Client: Which surface of the target does this antibody Fv cover?

The target, an XRE family transcriptional regulator: METLRETGTESTAHADTVQKNVADIARFLQENFGQRLAAFVAGIEDPKQVGKWCSGQNSPRIDSELRLRAAYQVFRMIALAENPHTARAWMIGMNPQLEDDSPVQAIAEDRHKDVMAAARSYIKGDL

The starting binder: VH: QVQLVQSGAEVKKPGASVKVSCKAFGYTFKGYPMHWVRQAPGQGLEWVGWIVIHLGVANYAQKFQGRVTMTRDTSISTAYMELSRLRSDDTAVYYCARLELPLSYLDIWGQGTMVTVSS VL: DIQMTQSPSSVSASVGDRVTIACRASESISNYLNWYQQRPGKAPQLLIYAANKLQSGVPSRFSGSGSGTDFTLTINSLQPEDFATYYCQQYLYAFLTFGGGTKLEIK

This is the structural model for those sequences.
């Protein structure tokens, strides 16, 4: 039961992430974290760029796009297993599996595999 | 005992700035975001913004964008809110409040800091 | 922004009465709603989170209900310490919005 839920949740989050365009992902992250934290996740200094991504005026560079997509996928994994406000709290909270960094900080540092492993552990109830 | 202790009341003239401090006791300061909420005399609660303490990254309500700065000093477990270009309608009690994770409510509030803006 | 509308803005009641306070969101917020109590001259205190869950130490005469856009706070058998202002607050997204408040006064 828990293994099937975990596998189904991750597969659903991955499929959803692949299907969304980057403007919608940026808008989702801006709504759930605020523009400045979304910019932090993407590894950029100017929060106004997030707004331009949301409107489709600009597109993020590949490194920023990969960070946005990683953040979206992890958020969706936790939200499907629990709920969106728990996902937001988990993403910004300090995490021992990430050396006390938050998942958003780890994603900004391109530590996506570590964040995915931490998310899987959380869904299993290990954290 | 878990508590938030704020700086004392301030009287300012229009156009000035004010910086309110909020010192945390009895918990791991870095572990919880801090929100700022204000209340004009006889009025309701108004959200000003929040800061993720361990990151030092803040988000502000649109109304305050460009006039408010939220910072912290983790070495003394203290959060700050600075509001610039003060107007008479900024007269309010300003509260800091801790966000409880993961349940997402403001569980511990400071005592409030009265900021009076008058000519 | 999500607008939160409380009604009534004030209510007069006697000790022992049952009081119901309404809160309406301008869009669906599921159950992401908190209720706070503010006594005169004091900071707000959490009463209810997730629409219907009582915070530790809150008396059972308080209850919350609703989901989506319409929510209620109910106080059964009103006590003298319950005369205060009550605020709902949504947390669906990263920004918070409070209702305008409902002042509960002794008759």
């Amino acid at each position: 039961m828990e293994t099937l839920r975990e596998t189904g949740t991750e597969s659903t989050a991955h499929a959803d992430t692949v299907q969304k365009n980057v403007a919608d992902i940026a808008r989702f992250l801006q709504e759930n974290f605020g523009q400045r934290l979304a910019a932090f996740v993407a590894g950029i200094e100017d929060p106004k760029q997030v707004g331009k991504w949301c409107s489709g005026q600009n597109s993020p560079r590949i490194d920023s796009e990969l960070r946005l997509r990683a953040a979206y996928q992890v958020f969706r994994m936790i939200a499907l297993a629990e709920n969106p406000h728990t996902a937001r709290a988990w993403m910004i909270g300090m995490n021992p599996q990430l050396e006390d960094d938050s998942p958003v900080q780890a994603i900004a540092e391109d530590r996506h595999k570590d964040v995915m492993a931490a998310a899987r552990s959380y869904i299993k109830g290990d954290l | 005992q878990v508590q938030l202790v704020q700086s004392g009341a301030e009287v300012k003239k229009p156009g000035a700035s004010v910086k309110v401090s909020c010192k945390a006791f009895g918990y791991t300061f870095k572990g919880y975001p801090m929100h700022w909420v204000r209340q004009a005399p006889g009025q309701g609660l108004e959200w000003v913004g929040w800061i993720v303490i361990h990151l030092g990254v803040a988000n502000y309500a649109q109304k305050f964008q460009g006039r408010v700065t939220m910072t912290r000093d983790t070495s003394i477990s203290t959060a700050y809110m600075e509001l610039s270009r003060l107007r008479s309608d900024d007269t309010a009690v300003y509260y800091c409040a801790r966000l409880e994770l993961p349940l997402s409510y403001l569980d511990i509030w400071g005592q409030g800091t009265m900021v009076t803006v008058s000519s | 922004d999500i607008q939160m509308t409380q009604s009534p803005s004030s209510v007069s009641a006697s000790v022992g009465d049952r009081v119901t306070i309404a809160c309406r969101a301008s869009e669906s917020i599921s159950n992401y709603l908190n209720w706070y109590q503010q006594r005169p001259g004091k900071a707000p205190q959490l009463l209810i989170y997730a629409a219907n869950k009582l915070q530790s130490g809150v008396p059972s005469r308080f209850s919350g209900s609703g989901s989506g856009t319409d929510f209620t706070l109910t106080i059964n058998s009103l006590q003298p310490e319950d005369f205060a202002t009550y605020y709902c607050q949504q947390y669906l997204y990263a920004f918070l919005t409070f209702g305008g408040g409902t002042k509960l006064e002794i008759k």

Consultant: A mostly helical patch, including target Glu31 to Phe40 and Pro84 to Met94. Binder residues carry HC or LC for heavy or light chain, numbered sequentially along each; unprefixed residues are the target's. All structures and outcomes here are computed, not measured.

Client: Does HC H54N weaken or strengthen the grip of the incumbent, our best design so far?

Consultant: Weakens it, by prediction. In CDR-H2, HC His54 rests against Met94 and Ser102 and hydrogen-bonds to the latter. The smaller asparagine may lose that fit, but it yields no reliable pose.

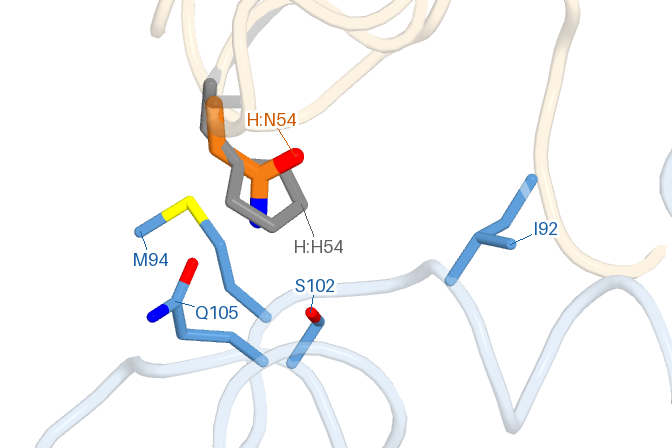
HC H54N near Met94 and Ser102, with the old side chain gray, the new orange and target residues blue. These views use one predicted model apiece and draw its polar contacts as dashes; only those that persist from model to model count as bonds in the text.

Client: Is the variant with HC V57M and N59I plus LC L92E and A94F worse at binding?

Consultant: Yes, predicted far worse, with no dependable placement. HC Val57 nestles against Arg36, Leu37 and Phe40, while HC Asn59 hydrogen-bonds to target backbone, which isoleucine's side chain cannot do. The backbones of LC Leu92 and LC Ala94 bond to Arg88 and Glu31 respectively. Any of these swaps could be responsible.

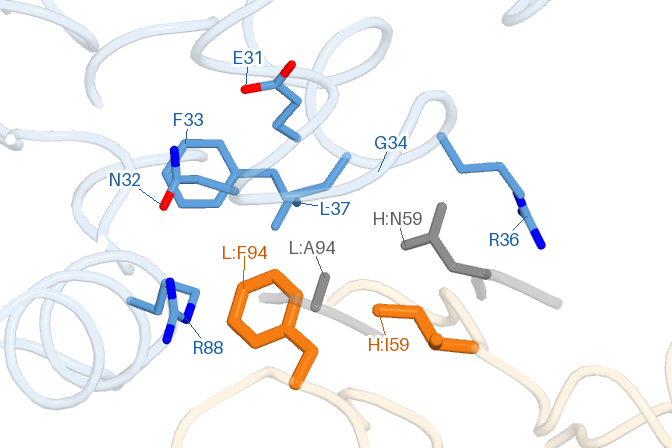
LC A94F and HC N59I near Glu31, Phe33 and Arg36.

Client: Do HC K30E, V57N, L101F and S104G improve binding?

Consultant: No, predicted binding declines sharply. HC Lys30 lies against Met94 and HC Leu101 against Ala89, which HC Ser104 grazes. Making HC Val57 polar may spoil its packing, but the pose is uncertain and no swap is isolated.

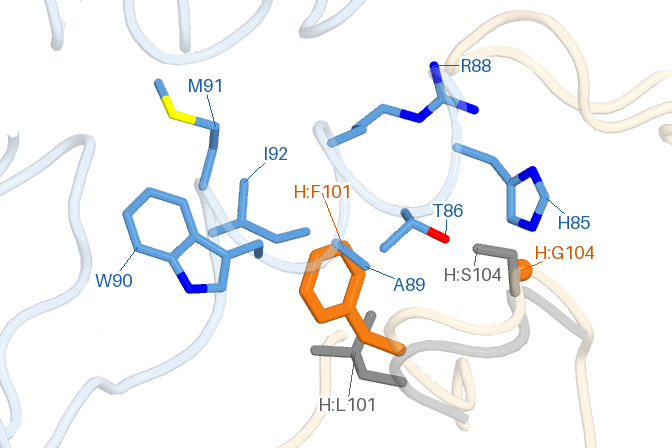
HC L101F and S104G overlaid on the earlier pose, near His85 and Ala89.

Client: Which binds more tightly, the incumbent or HC H54N with LC A94T?

Consultant: The incumbent, by a wide computed margin. This drop exceeds that from HC H54N alone, so branched threonine may crowd Asn32 and Phe33, where LC Ala94 fits. No trustworthy pose confirms that.

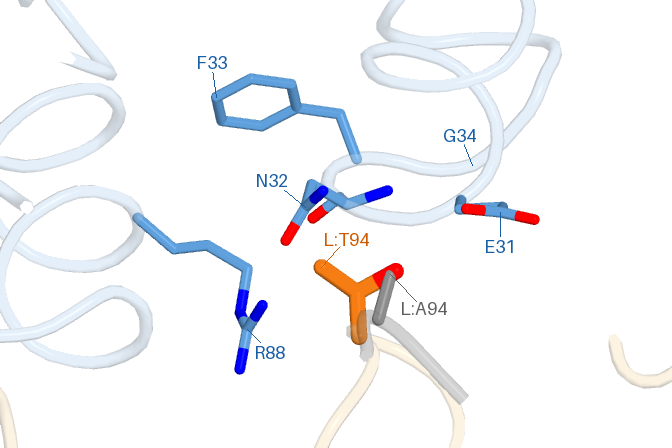
LC A94T overlaid on the earlier pose, near Glu31, Asn32 and Phe33.

Client: Describe how the variant with HC H54V, L55S, A58W and L101T binds.

Consultant: Far more weakly, as modelled, and its position is unresolved. HC Leu55 normally meets Phe40 and Gln105, while HC Ala58 skims Arg36. Shrinking three contacting side chains while adding tryptophan could leave both gaps and crowding.

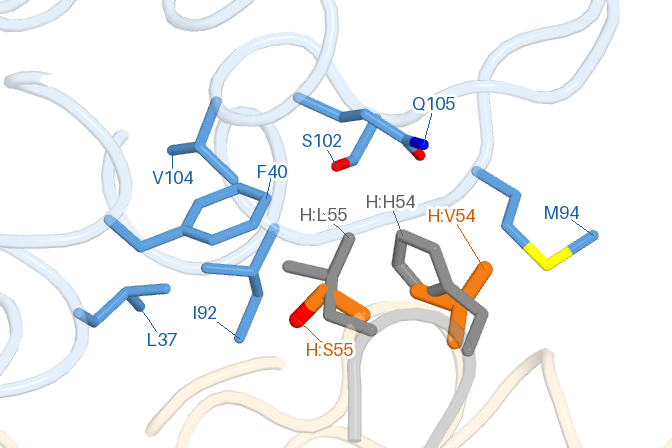
HC H54V and L55S overlaid on the earlier pose, near Phe40, Met94 and Gln105.

Client: Does HC L55W alone weaken or strengthen the grip?

Consultant: It greatly weakens the predicted grip, leaving no credible pose. Tryptophan is hydrophobic too, but its rigid rings probably fit poorly into leucine's place against Phe40.

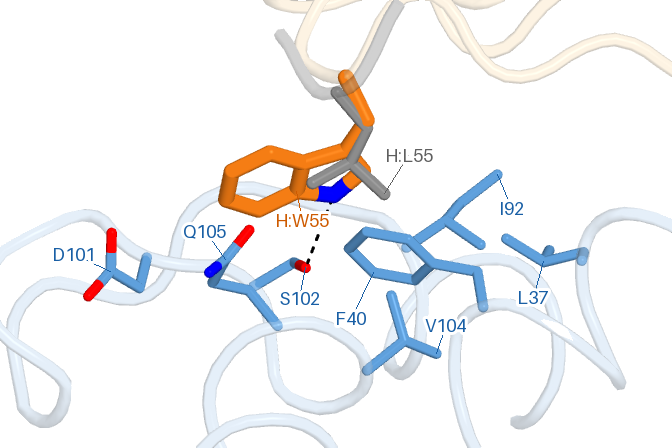
HC L55W near Leu37, Phe40 and Gln105.

Client: Is HC P33E worse at binding than the incumbent?

Consultant: No, it's predicted better and becomes the incumbent. In CDR-H1, proline only brushes Ile92, whereas glutamate settles against it, perhaps also favored by the nearby positive Arg88. HC His54 trades its Ser102 hydrogen bond for one to Ile92's backbone, and LC Tyr91 loses its bond to Arg88.

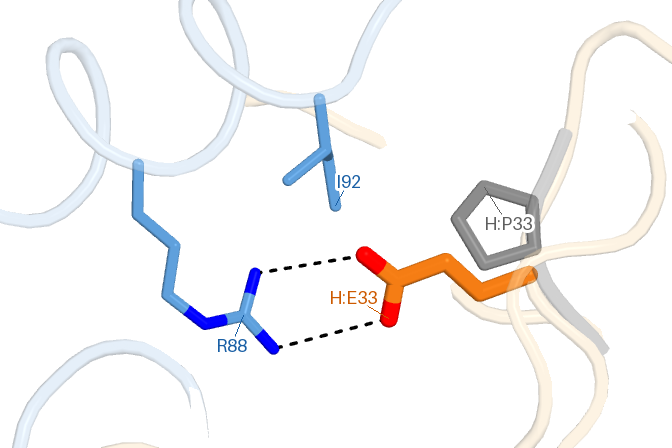
HC P33E near Arg88 and Ile92.

Client: Does HC E33D improve on that?

Consultant: No, computed binding falls steeply, without a settled pose. Aspartate keeps the charge but is one carbon shorter, suggesting that reach toward Ile92 and Arg88 matters.

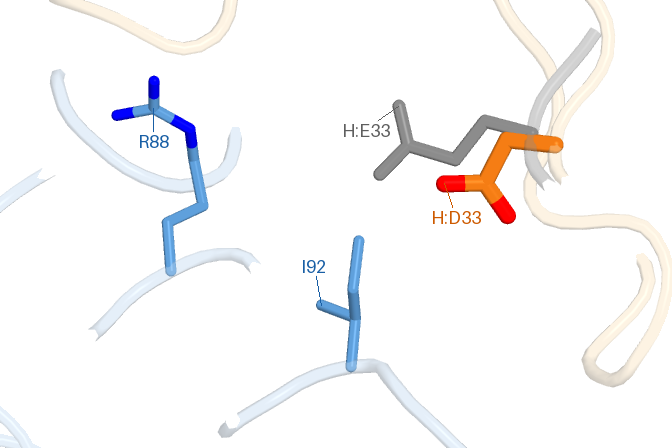
HC E33D near Arg88 and Ile92.

Client: Compare HC L55H with the incumbent: which binds more tightly?

Consultant: The incumbent, by far, in the predictions. The variant cannot be placed reliably; like tryptophan, histidine offers a flat ring where Phe40 seems to suit an aliphatic partner.

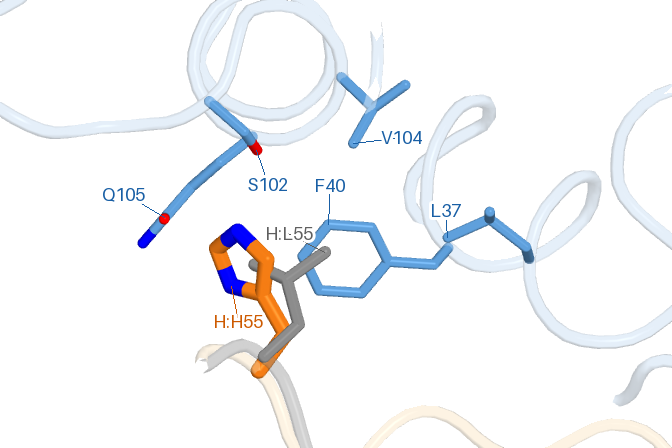
HC L55H overlaid on the earlier pose, near Phe40 and Gln105.

Client: How does HC S104N bind by comparison?

Consultant: More tightly, as modelled, so it is kept. This CDR-H3 serine grazes His85; the longer asparagine also brushes Arg88, while HC His54 loses contact with Gly93. Such light touches don't clearly explain the gain.

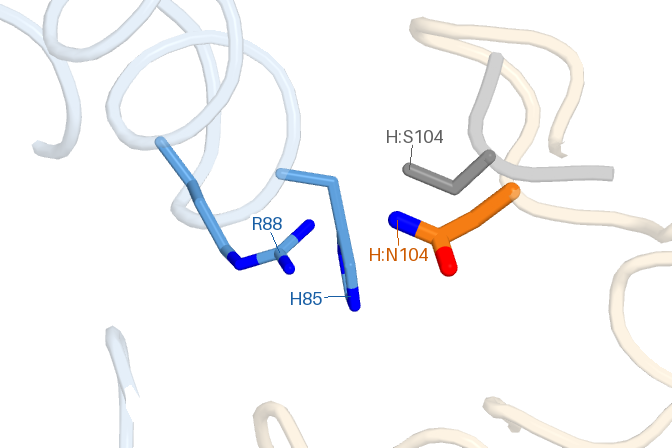
HC S104N near His85 and Arg88.

Client: Does LC Y91S weaken or strengthen the grip?

Consultant: Weakens it, the prediction says. In CDR-L3, LC Tyr91 leans against His85. With serine, both this position and HC Pro102 gain backbone hydrogen bonds to His85, but these apparently cannot replace the ring's packing. LC Phe95 also loses contact with Gly34.

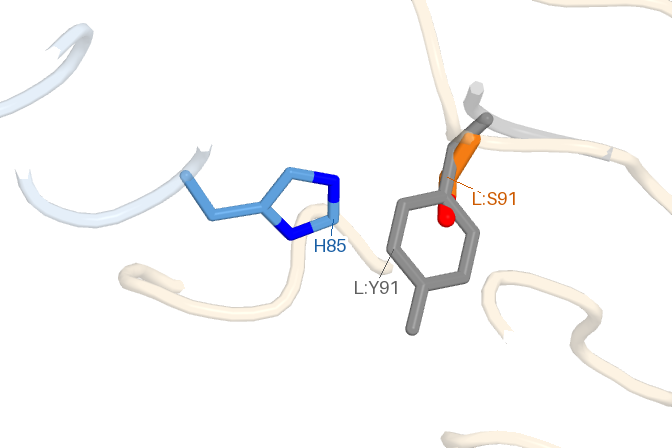
LC Y91S near His85.

Client: Is HC G31K with P102K worse at binding?

Consultant: No, it's computed to be better, and both swaps carry forward. Neither lysine touches the target steadily, HC Pro102's faint contacts with His85 and Thr86 disappear, and HC Leu101 stops packing against Ala89. The contacts leave this gain unexplained.

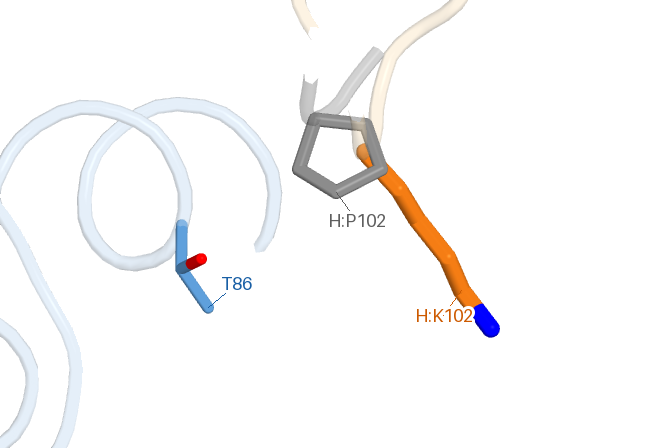
HC P102K near Thr86.

Client: Does HC L55T with LC Y91T improve binding?

Consultant: No, expected binding declines greatly, and the pose is undetermined. Short threonines probably cover Phe40 and His85 less well than leucine and tyrosine do, though this trial cannot apportion the loss.

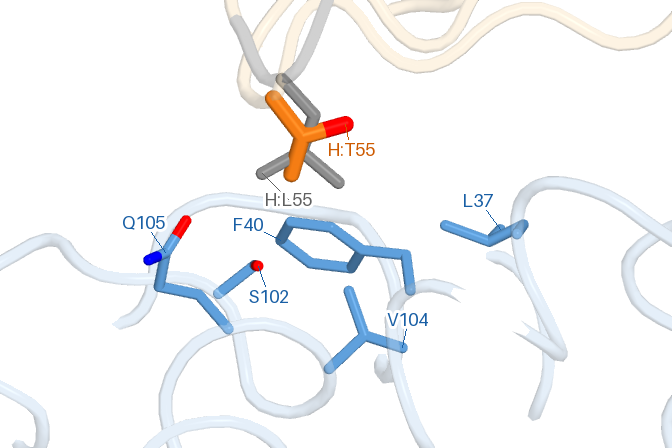
HC L55T near Leu37, Phe40 and Gln105.

Client: Which binds more tightly, the incumbent or HC T28A and H54N with LC Y93G and F95N?

Consultant: The variant, by prediction, and it takes over. HC Asn54 keeps histidine's hydrogen bond to Ile92's backbone but gives up packing against Met94 and Ser102. LC Gly93 only skims Glu31, where tyrosine packs, and the other two positions make no steady contact before or after. These changes don't explain the gain. HC H54N hurts on its own in the starting design, so either its setting matters or its companions outweigh it.

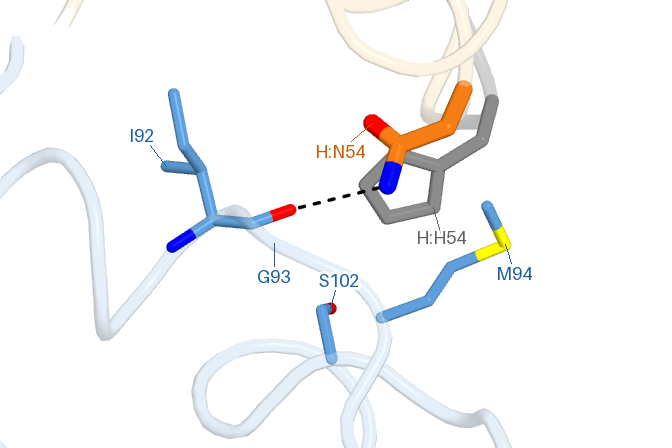
HC H54N near Ile92, Met94 and Ser102.

Client: Describe how HC N104D binds compared with the incumbent.

Consultant: Far more weakly, as computed. HC Asn104 now rests against His85; aspartate keeps that contact and adds a hydrogen bond, so the contacts don't account for the loss. Partly burying a negative charge may cost more than the bond returns.

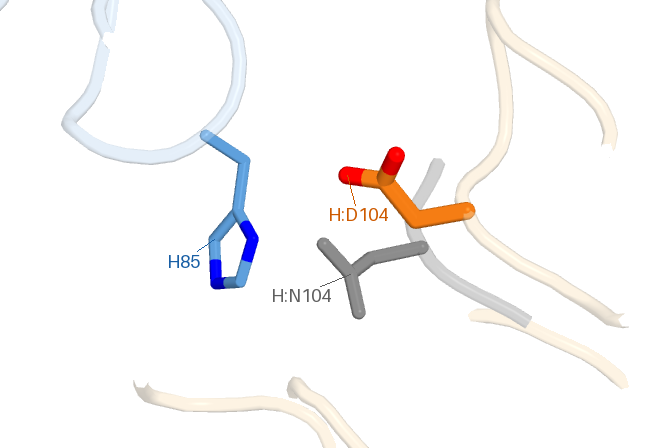
HC N104D near His85.

Client: Does LC L92N weaken or strengthen the grip?

Consultant: Neither; the predicted grip is essentially unchanged, and the incumbent stays. Leucine only grazes His85 and asparagine makes no steady contact, so little seems at stake, although HC Asn104 also loses its His85 packing.

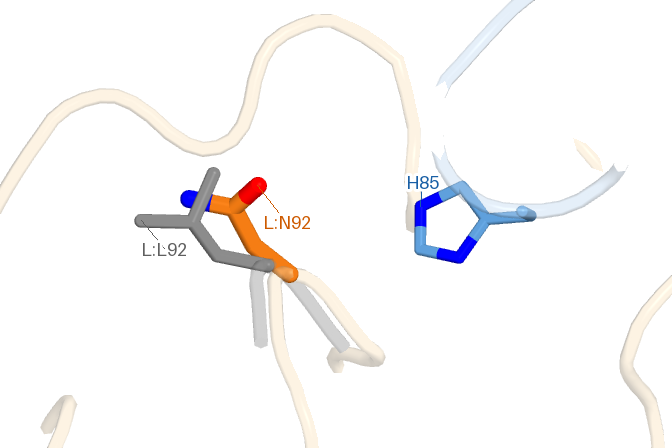
LC L92N near His85.

Client: Is HC L55D with L101I worse at binding?

Consultant: Yes, predicted far worse, with no convincing pose. HC Leu101 lightly touches the helix from His85 to Ile92. Putting a charge against Phe40 is a plausible cause, consistent with the other HC Leu55 swaps, but isoleucine may contribute.

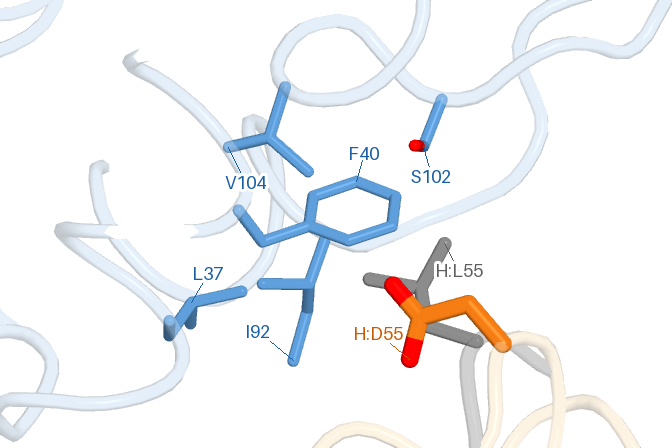
HC L55D overlaid on the earlier pose, near Leu37 and Phe40.

Client: Which design is best overall?

Consultant: The one carrying HC T28A, G31K, P33E, H54N, P102K and S104N, with LC Y93G and F95N. It is predicted to bind far better than the start, with a confidently modelled interface.

Its sequence: VH: QVQLVQSGAEVKKPGASVKVSCKAFGYAFKKYEMHWVRQAPGQGLEWVGWIVINLGVANYAQKFQGRVTMTRDTSISTAYMELSRLRSDDTAVYYCARLELKLNYLDIWGQGTMVTVSS VL: DIQMTQSPSSVSASVGDRVTIACRASESISNYLNWYQQRPGKAPQLLIYAANKLQSGVPSRFSGSGSGTDFTLTINSLQPEDFATYYCQQYLGANLTFGGGTKLEIK

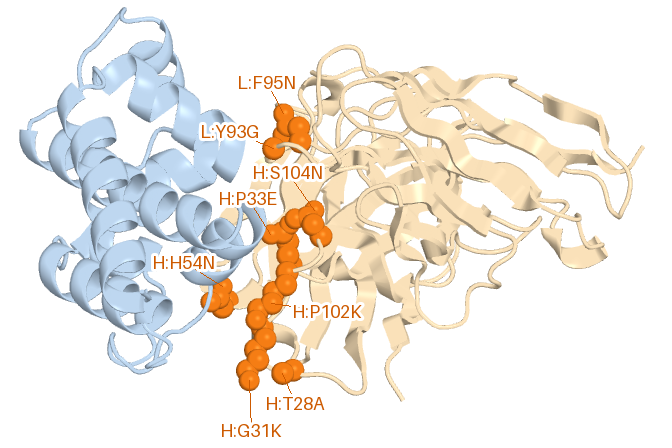
The final complex, target pale blue and binder pale orange, with side chains that differ from the start as orange spheres.

Client: What does this target want from a binder?

Consultant: The predictions favor hydrophobic packing from CDR-H2: HC Leu55 against Phe40, HC Val57 against Arg36, Leu37 and Phe40, HC Trp50 against Phe33 and HC Val52 against Ile92. Alongside, HC Asn54 bonds to Ile92's backbone and HC Lys30 covers Met94.

They also favor the long acidic HC Glu33, which ends up salt-bridged to Arg88, and aromatic or neutral polar partners around His85: LC Tyr32, LC Tyr91 and HC Asn104. Small LC Ala94 suits the spot where its backbone meets Glu31's.

They argue against replacing HC Leu55 with rings or polar groups, shortening HC Glu33, making HC Asn104 acidic, removing LC Tyr91's ring and, less certainly, enlarging LC Ala94.